# Designing a minibinder against the RCK C-terminal domain of PC1_1686

The target is the RCK C-terminal domain of the putative transport protein PC1_1686 from Pectobacterium carotovorum subsp. carotovorum.

Target sequence: LDADSQRKVYLPVIRAYRVGPELVDWAAGKNLRELGIYRQTGCYIERIRRNGILASPDGDAVLQIGDEIALVGYPDSHSRLNSNFRD

Starting binder sequence: MEEAPIIGDKKLKFLVENDIVKIFVMKKTESIFSTKADLELTVPLKNLGKQMNGPMYPIIKKYMKIDRPTLVAIAEYVIEEYKLDNQ

In silico complex, binder last:
């Protein structure tokens, strides 16, 4: 990892990501189940906010531009997320 | 940038915008998208480490179980993640 031993954060972290055009294009209409984020990274989705409304994720959901998605994982798991998740 | 390490039954949320950090001590079950918090603090990002190692630690300790080295490590992690997001 960050070989910095001072990176002493071995804690789960929730981080919010804004869904933009690049992520939507990458998803290509796939739902959350098909995207397989947890299997790839170890992050799981805690919550989605769409138009100010909070929702629990389900596998049939399809991400839309403007969504905010809260992912939970250790710092290394967040580092493995596709660059399209980063602002 | 919006992140919240989970520590026990609380989360410590950092919202970083325009080089200003808002810090929330929140119940673990509260959504990261909420502003409902037991404690809210604001500090310039450049001062975050010094504040966590100094005056803000005894304040935050009143609202969550955390020791000073861990709080400082979290601050350093948040600063580094913000730098990476803005490269």
């Amino acid at each position: 990892l960050d070989a910095d031993s001072q990176r002493k954060v071995y804690l789960p972290v929730i981080r919010a990501y804004r869904v933009g055009p690049e992520l939507v294009d990458w998803a290509a209409g796939k739902n959350l189940r098909e995207l397989g984020i947890y299997r790839q990274t170890g992050c799981y989705i805690e919550r989605i906010r769409r138009n100010g409304i909070l929702a629990s994720p389900d596998g049939d959901a399809v991400l839309q531009i403007g969504d905010e998605i809260a992912l939970v994982g250790y710092p290394d798991s967040h580092s493995r997320l596709n660059s399209n998740f980063r602002d | 940038m919006e992140e919240a390490p989970i520590i026990g039954d609380k989360k410590l949320k950092f919202l970083v915008e325009n080089d200003i950090v808002k810090i929330f001590v929140m119940k673990k079950t509260e959504s990261i998208f909420s502003t409902k918090a037991d404690l809210e603090l604001t500090v310039p990002l450049k001062n975050l480490g010094k504040q966590m190692n100094g005056p803000m630690y005894p304040i935050i300790k009143k609202y969550m179980k955390i020791d000073r080295p861990t709080l400082v490590a979290i601050a350093e992690y948040v600063i580094e993640e913000y730098k990476l997001d803005n490269q």

All structures and changes in binding described here are computed predictions, not measurements.

## Step 1

What do the binder mutations E3Q, I6M, E76H and Y77V do? In the starting design, the first baseline, Glu3 forms a salt bridge with target Arg15, and Ile6 lies against target Pro12 and Ile14. Glu76 grazes target Gln6, while Tyr77 rests on target Val9 and Pro75.

Prediction: The variant is predicted to bind far worse and is dropped. It has no reliable placement on the target. Losing a salt bridge and an aromatic contact together may be responsible.

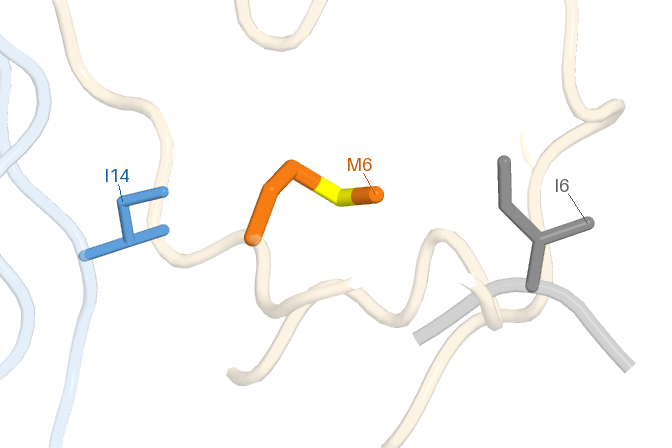
I6M near target Ile14, with the old binder overlaid on the new pose, the old side chain gray, the new one orange and the target blue. In every panel, a dashed line is a polar contact in that particular model; only those that persist from model to model count as bonds in the text.

## Step 2

How does the binder respond to I6V, I7G, Y77M and D85L? Its Ile6 touches target Pro12 and Ile14, Ile7 meets target Leu11, Tyr77 covers target Val9 and Pro75, and Asp85 pairs with target Arg15.

Prediction: Modelled binding is much worse, so the baseline stays. The pose is too uncertain to read, but shrinking hydrophobic side chains and removing a charge partner could both contribute.

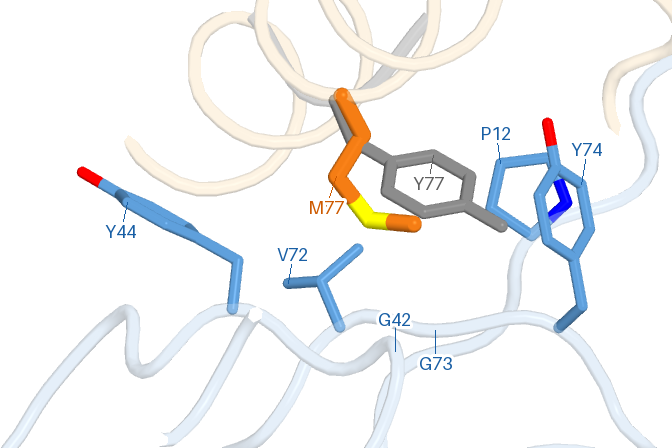
Y77M among target Pro12, Tyr44, Val72 and Tyr74, with the old binder overlaid on the new pose.

## Step 3

What comes of Q51E, E76N and E80N in the binder's helices? Glu76 brushes target Gln6, and the other two have no lasting target contact.

Prediction: This design is predicted to bind far worse and is discarded. No dependable pose emerges, and the old contacts do not explain the loss.

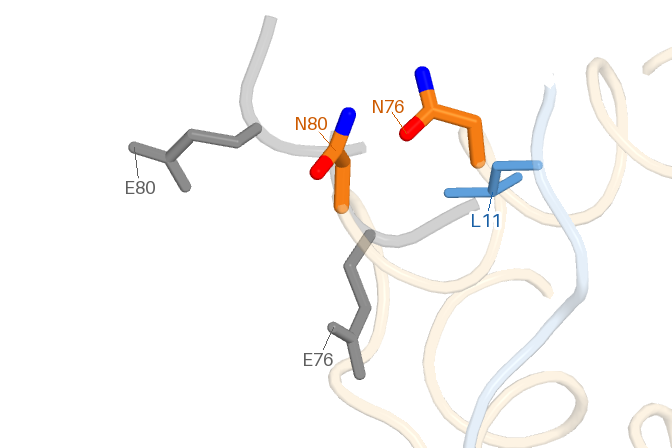
E76N and E80N with target Leu11, the old binder superimposed on the new pose.

## Step 4

Do P5T, I6N, A73E and E76Q change anything? On the binder's first strand, Pro5 touches target Val13, and Ile6 meets target Pro12 and Ile14. On its third helix, Ala73 contacts target Lys8, and Glu76 grazes target Gln6.

Prediction: Expected binding is about the same, and none is kept. Thr5 meets target Leu11, while Asn6 only skims target Ile14 and loses the backbone hydrogen bond to target Pro12. New packing by binder Ala4, Ser31 and Ile32 may compensate.

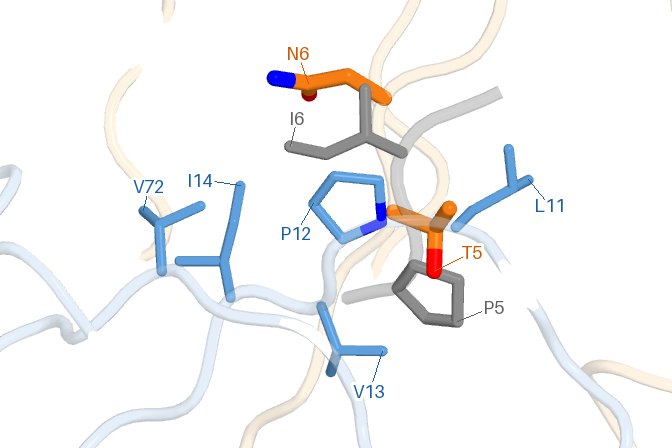
P5T and I6N beside target Leu11, Pro12, Val13 and Ile14.

## Step 5

What happens with A4W, I6V and F33H? Binder Ala4 and Ile6 make backbone hydrogen bonds to target Ile14 and Pro12, respectively. Binder Phe33 reaches from a loop into a pocket of target Ala16, Arg47, Arg49, Leu54, Glu68 and Ala70.

Prediction: The variant is predicted to bind about as well, and the baseline stands. The pose changes, however: binder Trp4 takes over the pocket, while Val6 and His33 lose steady contact. This suggests that the pocket favors a large, hydrophobic ring.

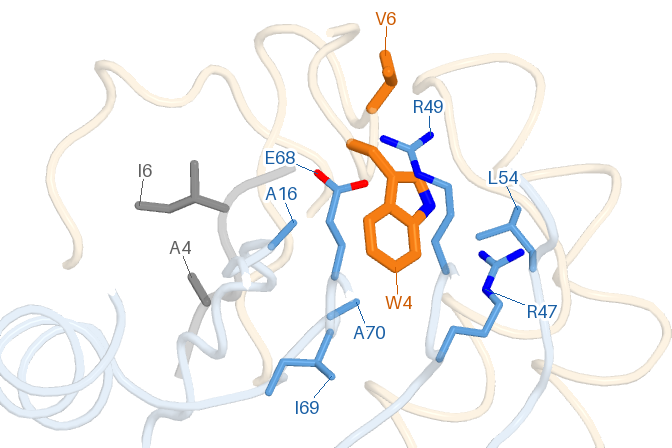
A4W and I6V with target Ala16, Arg47, Arg49, Leu54 and Glu68, the old binder overlaid on the new pose.

## Step 6

How do P5V, D19G, F24L and E76S fare? Binder Pro5 rests on target Val13, and Glu76 lightly touches target Gln6. The other two have no regular target partner.

Prediction: Computed binding hardly moves, and the mutations are left behind. Val5 meets target Leu11. Binder Glu2 gains a salt bridge to target Arg49, while Glu3 shifts its packing from target Arg15 to Val13, perhaps an even trade overall.

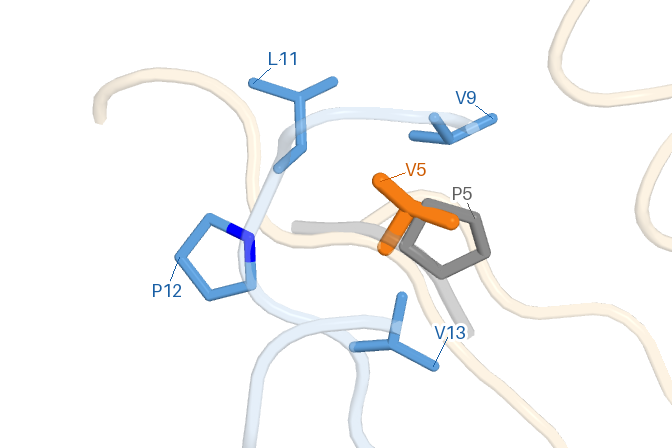
P5V beside target Val9, Leu11, Pro12 and Val13.

## Step 7

What is the effect of E2L, G49K, R68K and D85E? Binder Glu2 bonds to the backbone of target Ala16, near the like-charged target Glu68, and Asp85 pairs with target Arg15. Binder Gly49 and Arg68 make no lasting target contact.

Prediction: The design is predicted to bind much worse and is set aside. With its placement uncertain, the loss cannot be traced to any one mutation.

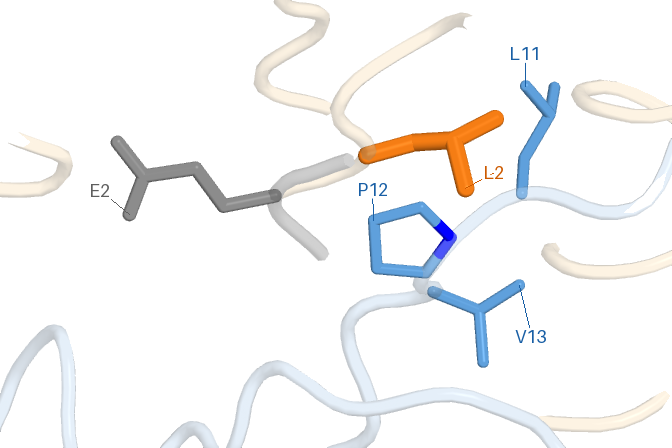
E2L near target Leu11, Pro12 and Val13, with the old binder superimposed on the new pose.

## Step 8

Where do P5F, E30Q, G49K and E76N lead? Binder Pro5 contacts target Val13, and Glu76 grazes target Gln6, while the other two lack steady target partners.

Prediction: This variant is predicted to bind better, and all four mutations enter the baseline. Phe5 spans target Val9 and Val13. Binder Ser31 and Ile32 gain hydrogen bonds to target Glu46, and Glu2 pairs with target Arg49. The ring plausibly buries more hydrophobic surface than proline, though its share is not isolated. G49K and E76N each appeared in an earlier heavy loss, so context seems to matter.

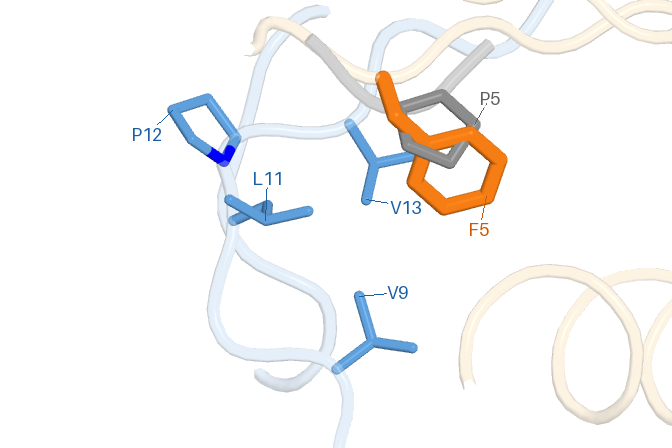
P5F with target Val9, Leu11, Pro12 and Val13.

## Step 9

What follows from F24R, Q30E, S31D and T35S? In the binder's loop, Gln30 brushes target Glu46, and Ser31 hydrogen-bonds to it. The other two do not engage the target.

Prediction: Binding is predicted to stay about level, so the baseline holds. Asp31 forms a salt bridge with target Arg47 but also lies against target Glu46, so attraction and repulsion may cancel.

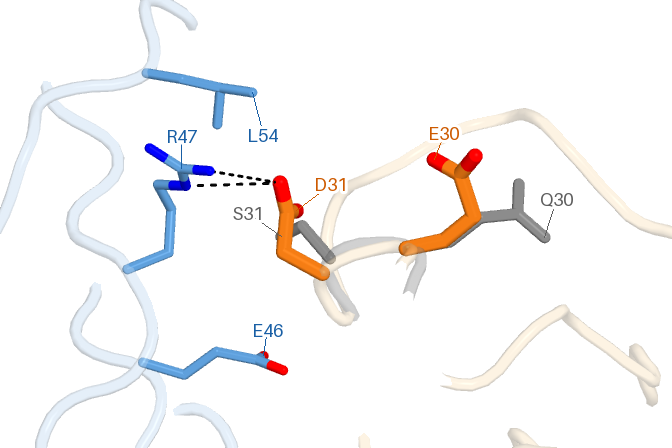
S31D and Q30E near target Glu46, Arg47 and Leu54.

## Step 10

How about S31D with P44E and N76D? Binder Ser31 hydrogen-bonds to target Glu46, Asn76 skims target Asp4, and Pro44 has no steady target contact.

Prediction: The combination is predicted to bind far worse and is dropped. It yields no trustworthy pose. Three added negative charges may be unfavorable together, since S31D was tolerated in other company.

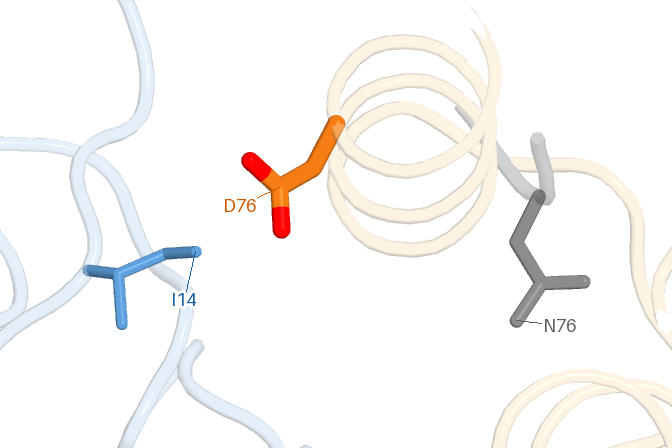
N76D with target Ile14, the old binder overlaid on the new pose.

## Step 11

What do E2L, T29S and S31H do? Binder Glu2 pairs with target Arg49 but sits near target Glu68. Ser31 hydrogen-bonds to target Glu46, and Thr29 has no regular target partner.

Prediction: The design is predicted to bind better and becomes the baseline. Leu2 keeps the backbone bond to target Ala16 and now packs against that residue, while His31 lies across target Glu46, Arg47 and Leu54. Broader packing and relief of charge repulsion probably outweigh the lost polar contacts.

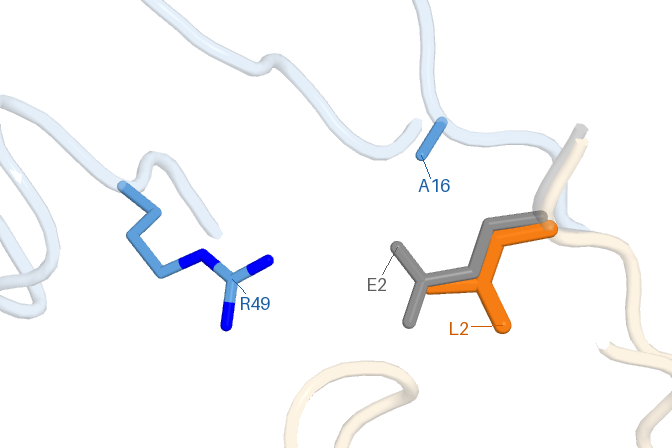
E2L beside target Ala16 and Arg49.

## Step 12

How do I32R, K49N and A73Q affect the complex? Binder Ile32 rests on target Ile14 and bonds through its backbone to target Glu46. Ala73 now touches target Arg7, and Lys49 has no lasting target contact.

Prediction: Much worse binding is predicted, with no reliable pose, and the baseline remains. A charged arginine may be a poor neighbor for the hydrophobic target Ile14, although the other mutations could contribute.

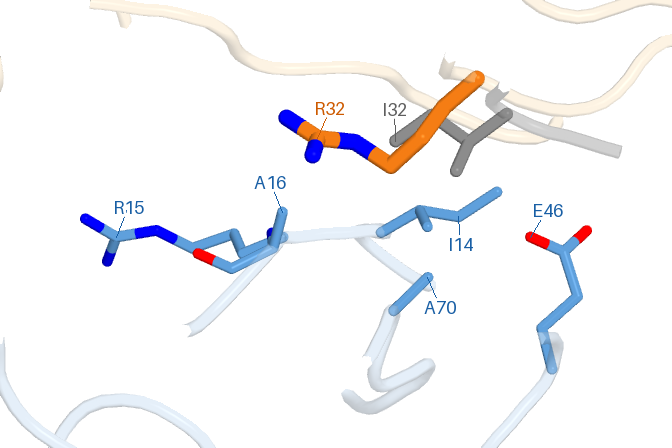
I32R among target Ile14, Arg15, Ala16, Glu46 and Ala70.

## Step 13

What results from E3I, F24R, K65D and D85E? Binder Glu3 and Asp85 both form salt bridges with target Arg15, while the other two lack target partners.

Prediction: Modelled binding is essentially unchanged, and the set is not kept. Ile3 lies against target Val13 and Arg15, and Glu85 retains its salt bridge. Added packing may offset the lost charge pair and binder Met1's lost contact with target Arg15.

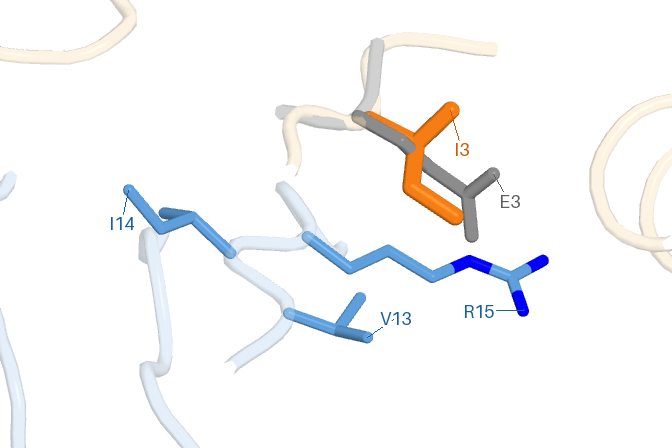
E3I next to target Val13, Ile14 and Arg15.

## Step 14

What if the binder takes L2E, F5V, H31S and K49A? Its Leu2 touches target Ala16, Phe5 covers target Val9 and Val13, and His31 meets target Glu46, Arg47 and Leu54. Its Lys49 has no steady partner.

Prediction: It is predicted to bind worse, so the baseline stays. Glu2 regains target Arg49 but is again near target Glu68, Val5 meets target Leu11 instead, and Ser31 does not reach target Leu54. The restored polar contacts apparently cannot replace the lost packing.

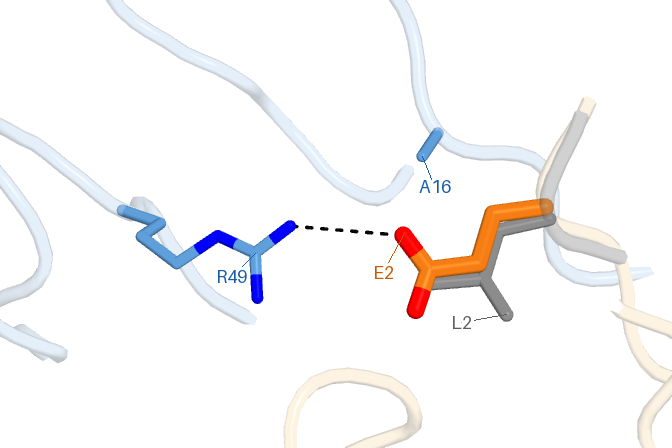
L2E with target Ala16 and Arg49.

## Step 15

How do E3I and D85E fare alongside M26L and P55K? Binder Glu3 and Asp85 pair with target Arg15, whereas Met26 and Pro55 make no lasting target contact.

Prediction: The variant is predicted to bind slightly better, and all four are carried forward. Ile3 again covers target Val13 and Arg15, and Glu85 keeps its salt bridge. Unlike in step 13, binder Met1 stays on target Arg15, which might account for the small difference.

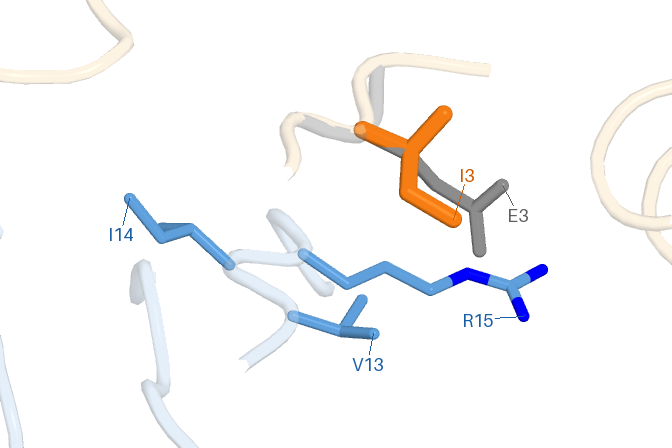
E3I against target Val13, Ile14 and Arg15.

## Step 16

What comes of K11H, A73V, N76T and Y77E? Binder Lys11, on the second strand, touches target Ile14 and pairs with target Glu46. Ala73 grazes target Arg7 and Val9, Asn76 bonds to the backbone of target Ser5, and Tyr77 rests on target Val9 and Pro75.

Prediction: Computed binding is worse, and none is retained. Binder His11 loses the salt bridge, Thr76 the hydrogen bond, and Glu77 the ring's packing. Closer contact between Val73 and target Arg7, Lys8 and Val9 seems too little to compensate.

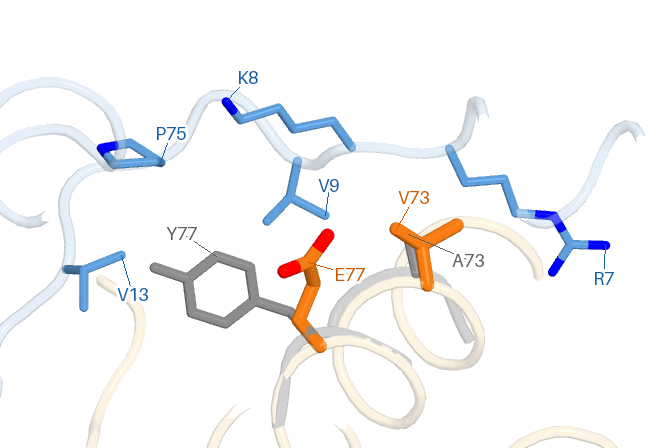
Y77E and A73V near target Arg7, Lys8, Val9 and Pro75.

## Step 17

Do L15F, V21A, M52F and R68K make a difference? None of these binder strand and helix positions steadily touches the target.

Prediction: The design is predicted to bind about equally well, and the baseline holds. The new side chains also stay off the interface, which may be why. A salt bridge from binder Lys49 to target Asp2 appears without evident net benefit.

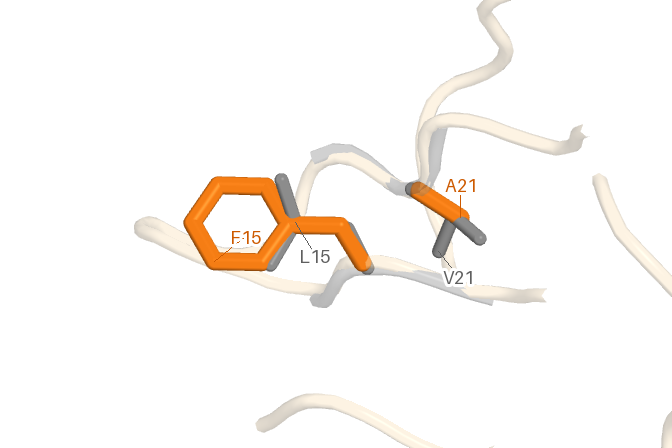
L15F and V21A, with no target residue near enough to draw.

## Step 18

What happens with A4L, I7W, F33W and I74R? Binder Ala4 lies on target Ile14, Ile7 and Ile74 both touch target Leu11, and Phe33 fills the pocket beside target Leu54.

Prediction: This variant is predicted to bind worse and is discarded. Binder Leu4, Trp7 and Trp33 keep their partners, but Arg74 moves to target Val9. Binder Ile6 loses its backbone bond to target Pro12, and Ile3 leaves target Val13, suggesting that added bulk disturbs the strand pairing.

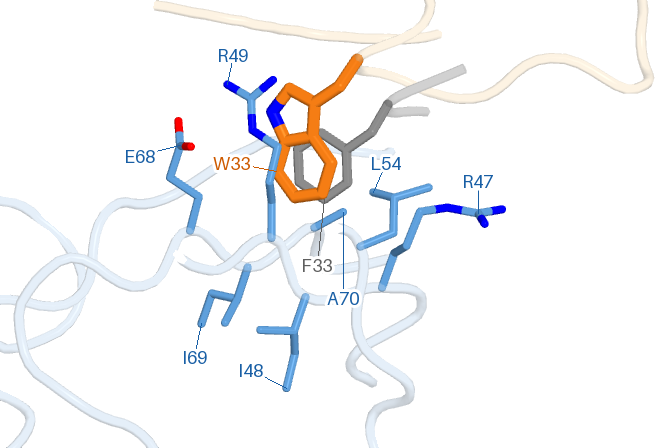
F33W among target Arg47, Ile48, Arg49, Leu54, Glu68, Ile69 and Ala70.

## Step 19

How does the binder respond to I3A, K11N and H31V? Its Ile3 covers target Val13 and Arg15, Lys11 meets target Ile14 and Glu46, and His31 spans target Glu46, Arg47 and Leu54.

Prediction: Worse binding is expected, and the baseline stands. Ala3 loses target Val13, Asn11 loses the salt bridge to target Glu46, and Val31 loses target Leu54. The shorter side chains probably lack the necessary reach.

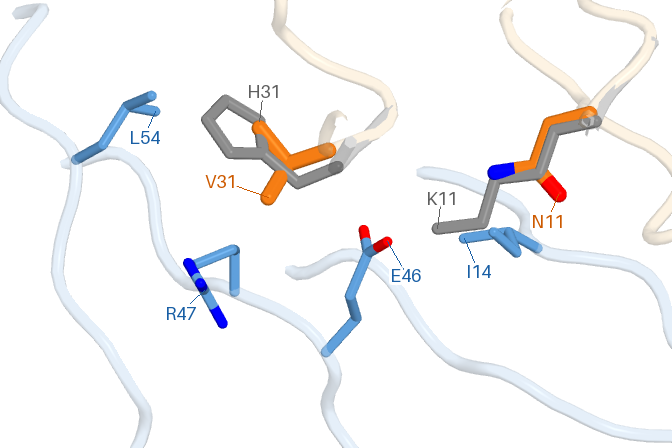
H31V and K11N with target Ile14, Glu46, Arg47 and Leu54.

## Which design comes out best?

The design from step 15 leads and is predicted to bind far better than the start. It carries E2L, E3I, P5F, M26L, T29S, E30Q, S31H, G49K, P55K, E76N and D85E.

Final binder sequence: MLIAFIIGDKKLKFLVENDIVKIFVLKKSQHIFSTKADLELTVPLKNLKKQMNGKMYPIIKKYMKIDRPTLVAIANYVIEEYKLENQ

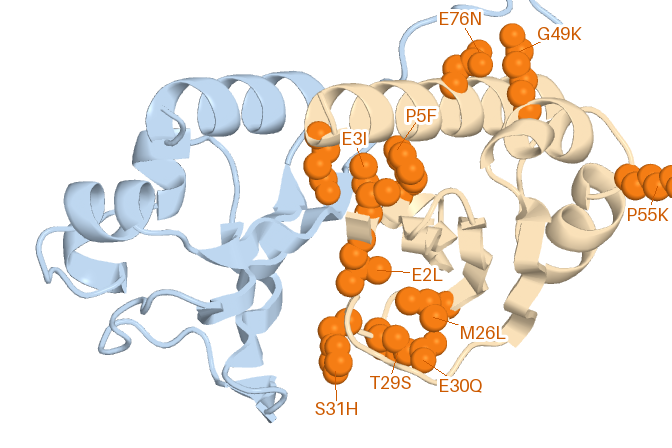
The final complex, with the target pale blue, the binder pale orange and side chains that differ from the start as orange spheres.

## What does this target want from a binder?

The predictions favor a first strand whose positions 2, 4 and 6 pair with the backbone of target Ala16, Ile14 and Pro12. Hydrophobic side chains suit this strand: leucine at 2, isoleucine at 3, 6 and 7, and phenylalanine at 5, with a small alanine at 4.

In the binder's loop, they favor an aromatic ring at 33 for the pocket around target Leu54 and Ala70, isoleucine at 32 against target Ile14, and histidine at 31. Binder Ile74 and Tyr77 add packing from the third helix. Complementary charges complete the interface, with binder Lys11 facing target Glu46, and binder Glu81 and Glu85 facing target Arg15.

The predictions argue against charges at binder positions 32, 74 and 77, shortening Lys11, removing the Tyr77 ring, or enlarging several interface residues at once. Because every step combines mutations, these preferences for individual positions remain inferences.